The target is an SRPBCC domain-containing protein.

Target sequence: MATFRISTLVAASPEHVFATWTDLDRYPEWIGGVTRVSDLVGSIDVPGSRYTLWFGRMASPTEILEVERPRHIRTRFGNAILKGESDVRFTAEGEGTRIHQEFVTRGFIAGIFGRLFALGSYRGSFRGELETFRKLVERDAPRRG

Starting minibinder: NELDGYSKEEKIRVLKQVIRILLMQAVKNGYSPEELEKLKKDMKIVFKEAQEELGLTEEEDIEEIDDFIDELFDQQ

All structures and binding outcomes here are computer predictions, not laboratory measurements.

What does E53Q do to the starting design, the first template? Binder E53, in helix 2, rests against target F108.

Result: Predicted binding is about the same, and the template stays. Q53 still touches F108, suggesting that this contact needs no negative charge. Elsewhere, binder Q25 loses its hydrogen bond to target S125.

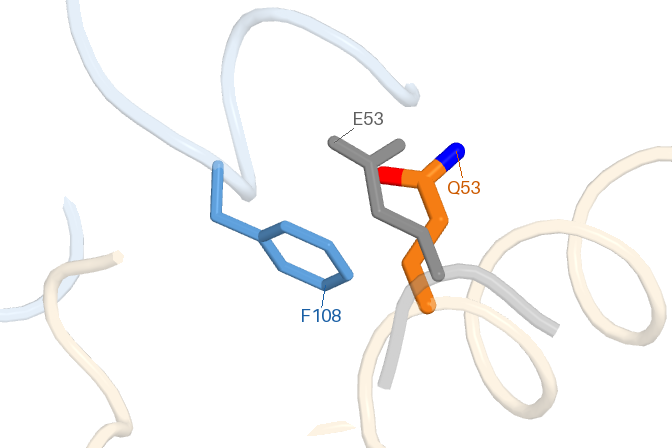
E53Q beside target F108, with the old side chain gray, the new one orange and the target blue. Only one of the repeated predictions is pictured each time, with dashes for its possible hydrogen bonds; only those that persist from model to model count as bonds in the text.

How does E2P+Q17D fare? In the binder's N-terminal loop, E2 touches target G107 and F108 and hydrogen-bonds to the backbone of F108 and I109. Binder Q17, in helix 1, grazes target M58 and I81.

Result: The modelled interaction holds level, so neither change is kept. P2 retains only the F108 contact, and D17 finds no steady partner. Binder L15 reaches target F108 as N1 and L3 leave it, perhaps offsetting the losses.

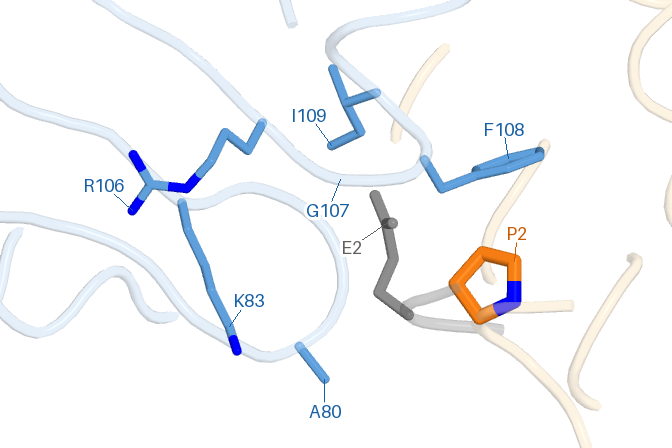
E2P with target A80, G107, F108 and I109.

What follows from L22W+M43L? Binder L22, in helix 1, lies against target F113, L116 and Y122, while binder M43 meets L116 from helix 2.

Result: Predicted binding hardly moves, and the template stands. W22 adds target I109 and I112, and L43 keeps L116. Binder V18 loses target F113, however, so the larger ring may simply trade some contacts for others.

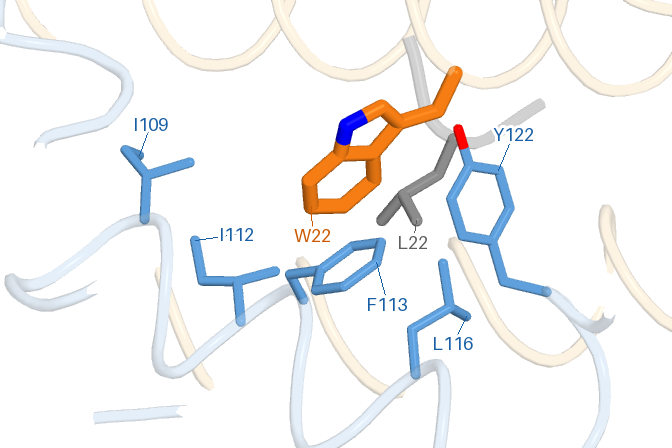
L22W among target I109, I112, F113, L116 and Y122.

What about N29Y? Binder N29, in helix 1, hydrogen-bonds through its backbone to target R123.

Result: The modelled interface improves, and this mutant becomes the template. Y29 hydrogen-bonds to the backbone of target W30 and G32 and lies against G32, S125, G128 and E129. Tyrosine probably suits this patch because glycines leave room for its ring and expose backbone to its hydroxyl.

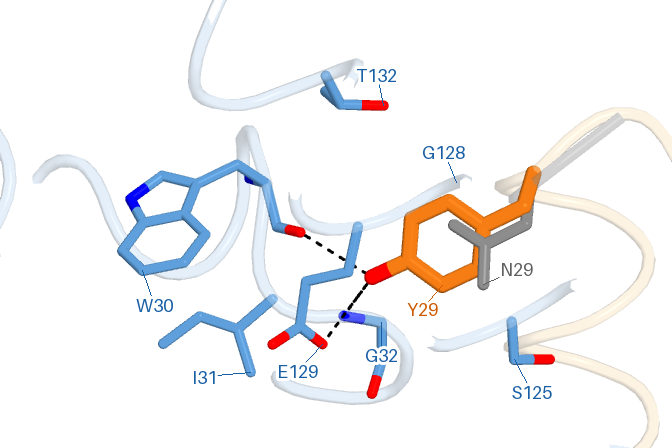
N29Y near target W30, G32, S125, G128 and E129, with the old binder laid onto the new pose.

How does L22F+L39K compare? Binder L22 contacts target F113, L116 and Y122, and binder L39, in helix 2, touches target S121.

Result: The modelled interaction gets weaker, and both changes are dropped. F22 loses F113, K39 hydrogen-bonds to the S121 backbone, and binder M43 leaves target L116. Poorer hydrophobic packing may be the cause, though neither change can be singled out.

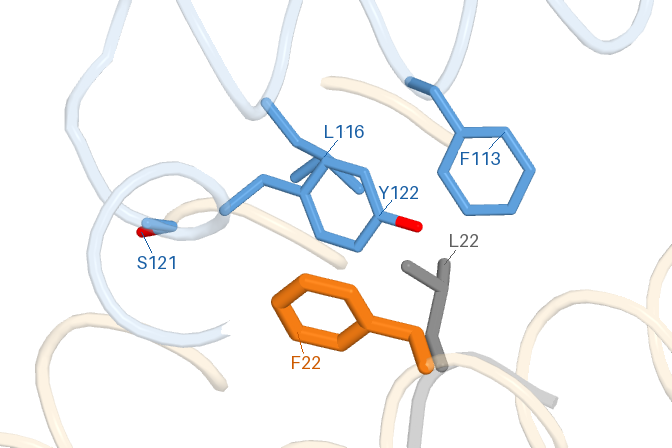
L22F with target F113, L116, S121 and Y122.

What happens with Y31N? Binder Y31, in the loop between helices 1 and 2, only brushes target S121 and Y122.

Result: This change is predicted to diminish binding and is not kept. N31 hydrogen-bonds to target S125, but binder V18 and K38 lose target F113 and S121, respectively. The aromatic ring may help position the neighboring helices despite making little direct contact.

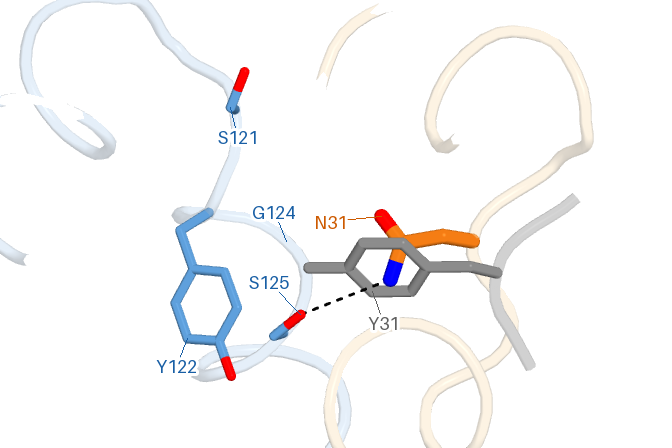
Y31N beside target S121, Y122, G124 and S125.

What does Q17D+L54A do? Binder Q17 now hydrogen-bonds to the backbone of target F55 and touches M58. Binder L54, in helix 2, leans on target F108.

Result: The pair is predicted to stabilize the complex and joins the template. D17 forms a salt bridge with target R57, and A54 still meets F108. Binder R13 and L15 also reach R57 and F108, respectively. Charge pairing plausibly helps, but D17 makes no such bridge in E2P+Q17D, so its value may depend on its surroundings, and L54A may contribute.

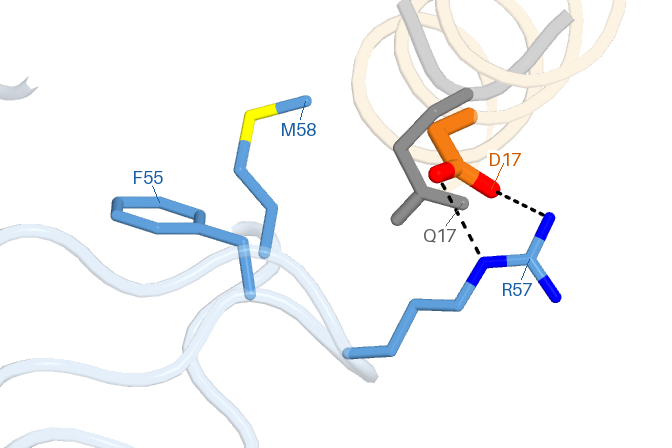
Q17D with target F55, R57 and M58.

How does L22I+M24A turn out? In binder helix 1, L22 meets target F113, L116 and Y122, and M24 rests on target G33.

Result: The modelled interaction gets stronger, and both changes are carried forward. I22 keeps F113 and L116, while A24 scarcely reaches G33. Binder Q25 settles against target Y122, and binder Y31 touches target S125 and hydrogen-bonds to the S121 backbone. The changes may together let these neighbors seat more closely.

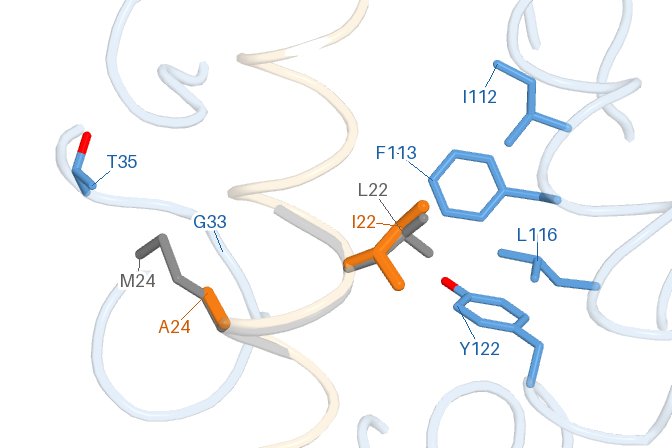
L22I+M24A with target G33, F113, L116 and Y122.

What comes of I21Y+D42N? Binder I21, in helix 1, sits against target F55 and M58. Binder D42, in helix 2, touches target L119 and S121 and hydrogen-bonds to the latter.

Result: The modelled interface deteriorates sharply, so the template stays. Y21 exchanges M58 for target F113, and N42 keeps the S121 bond. Binder Q25 and K28 lose hydrogen bonds to target Y122 and P28, respectively. Either crowding by the ring or loss of the negative charge could be responsible.

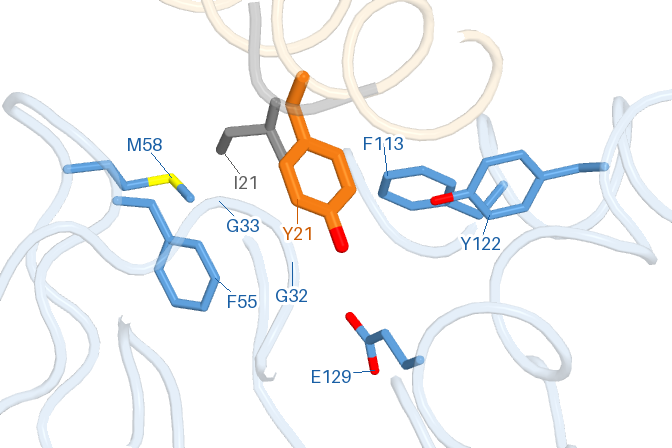
I21Y near target F55, M58, F113 and Y122.

And E2H+E49Q? Binder E2 now touches target A80, I81 and G107 and hydrogen-bonds to the F108 backbone. Binder E49, in helix 2, forms a salt bridge with target R115.

Result: Predicted to destabilize the complex, this pair is discarded. H2 touches only F108, and Q49 hardly reaches R115. Binder E53 takes over the salt bridge, but both it and N1 leave target F108. A looser hold around that residue may explain the decline.

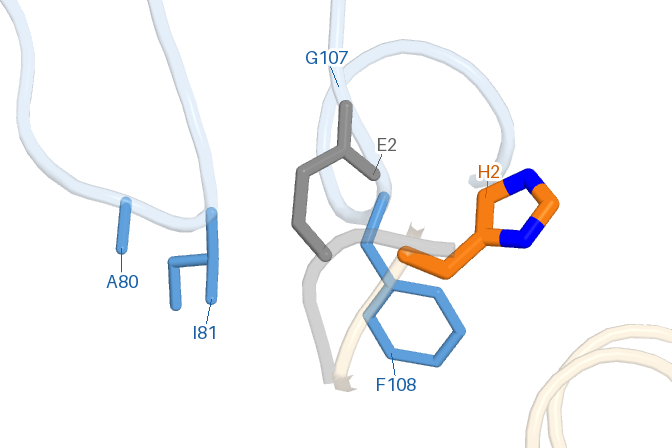
E2H with target A80, I81, G107 and F108.

What is the effect of D42E+A50E? In binder helix 2, D42 engages target L119 and S121, while A50 nestles against target F108 and I112.

Result: The mutant is predicted to diminish binding greatly and is set aside. E42 still hydrogen-bonds to S121. E50 leaves F108, touches target G111 and I112, and pairs with R115, while binder I22 loses target L116. The longer side chains may disturb the packing at a cost that new salt bridges cannot repay.

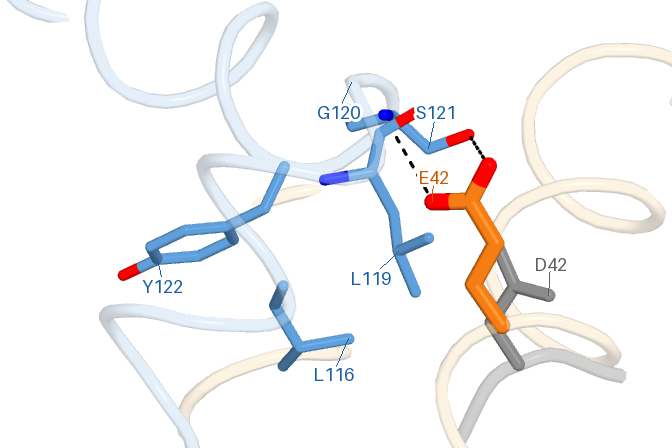
D42E beside target L116, L119, G120 and S121.

How does I22V compare? Binder I22 lies against target F113 and L116.

Result: The modelled interface is about as good, and the template keeps I22. V22 holds the same partners, although binder M43 loses L116. A smaller branched side chain apparently suffices here.

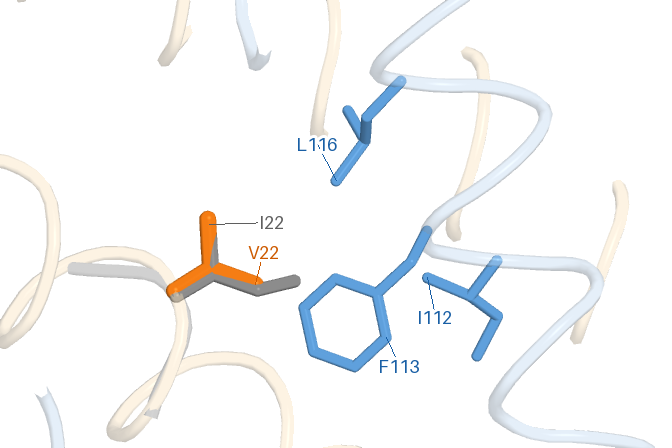
I22V with target I112, F113 and L116.

What about I21V+E49Q? Binder I21 contacts target F55 and M58, and binder E49 pairs with target R115.

Result: Little changes in predicted binding, and the template stands. V21 keeps F55, while Q49 only grazes R115. Binder V18 picks up M58, and binder E53 moves from target F108 to R115, so neighbors seem to compensate. This hints that E2H is the costlier part of E2H+E49Q.

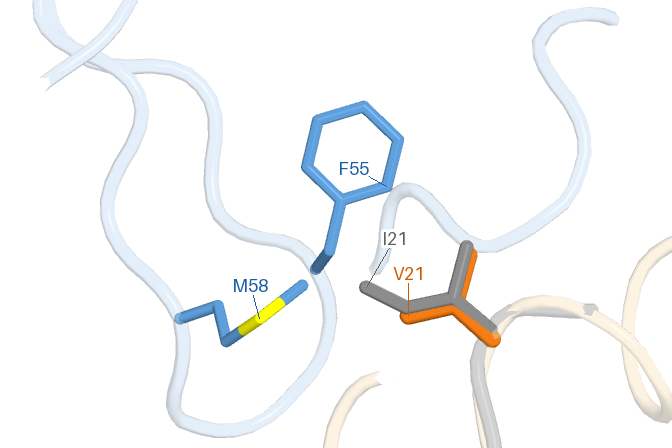
I21V beside target F55 and M58.

What does R13W+Q25N bring? In binder helix 1, R13 now just skims target R57. Binder Q25 lies against target G32 and Y122, hydrogen-bonding to the G32 backbone and to Y122.

Result: The modelled interaction gets much weaker, and neither change is retained. W13 rests on R57. N25 keeps the Y122 bond but shifts its backbone partner to target G33, while binder K28 and Y31 lose packing against target G32 and S125, respectively. The shorter amide may distort this region, though the tryptophan could also be at fault.

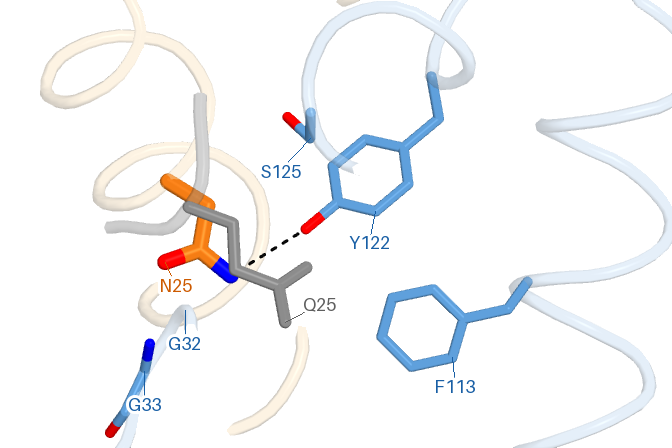
Q25N with target G32, G33, Y122 and S125.

How does N1L+E53K fare? Binder N1, at the start of the chain, and binder E53 both touch target F108.

Result: The modelled interface deteriorates, and the mutant is dropped. Neither new residue makes steady contact, and binder E2 loses target I81 and its bond to the F108 backbone. The N-terminal loop probably loosens, and lysine might also be repelled by target R115.

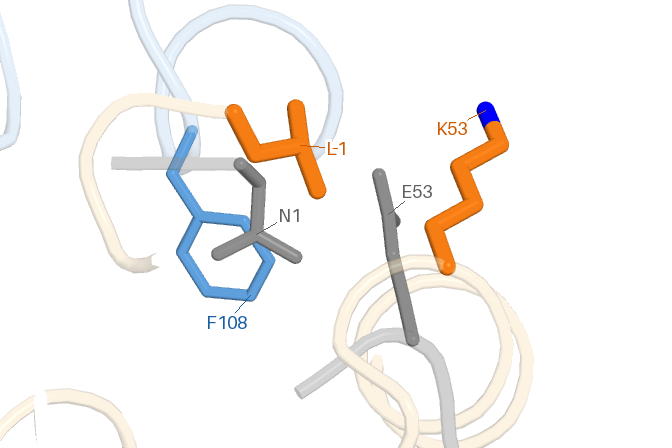
N1L+E53K with target F108.

What happens with Q25Y? Binder Q25 touches and hydrogen-bonds to target G32 and Y122.

Result: This change alone is predicted to destabilize the complex severely and is rejected. Y25 keeps the G32 bond, adds contacts with target G33 and S125, and hydrogen-bonds to E129 instead of Y122. Binder Y31 loses its packing against target G124 and S125. Taken with Q25N, this suggests that glutamine's length and shape suit the site.

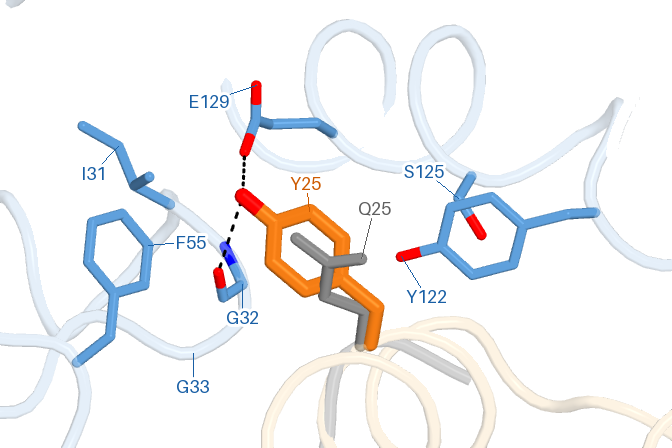
Q25Y among target G32, G33, Y122, S125 and E129.

The best design carries Q17D+L22I+M24A+N29Y+L54A. Its interface is modelled with confidence, and it is predicted to bind far better than the starting design.

Final sequence: NELDGYSKEEKIRVLKDVIRIILAQAVKYGYSPEELEKLKKDMKIVFKEAQEEAGLTEEEDIEEIDDFIDELFDQQ

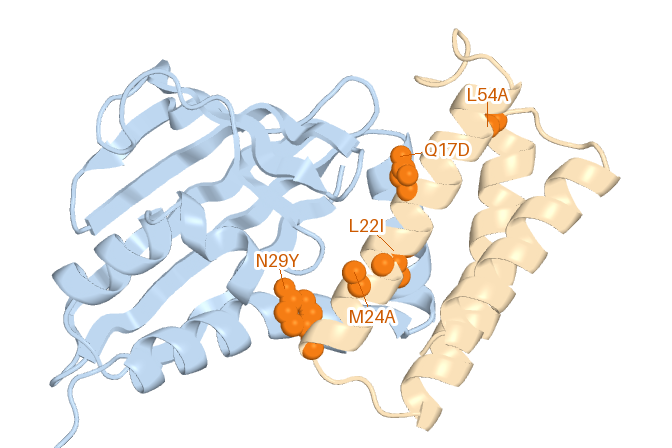
The final complex, with the target pale blue, the binder pale orange and side chains that differ from the start as orange spheres.

The predictions favor a binder that covers the target's hydrophobic surface with modest nonpolar side chains. Binder V18, I22, M43, V46 and A50, along with the larger F47, line target F108, I109, I112, F113 and L116, while binder I21 meets target F55 and M58. Isoleucine or valine appears sufficient at binder positions 21 and 22, and alanine at 24 and 54.

Around this core, the predictions favor tyrosine at binder position 29, against target W30 and G32, the only gain traced to a single change. They also favor glutamine at 25 and tyrosine at 31. Support is less direct for acidic residues at binder position 17, facing target R57, at 42, facing S121, and at 2, beside the F108 backbone. The salt bridge from binder E49 seems replaceable when E53 can take over.

The changes to avoid are tyrosine at binder position 25, asparagine at 31 and, on the evidence of paired changes only, extra bulk at 21 or 50, a shorter side chain at 25, replacement of D42, and L22F+L39K, E2H+E49Q or N1L+E53K. Added contacts alone are a poor guide, since predicted binding often falls when a new side chain gains partners while its neighbors lose theirs.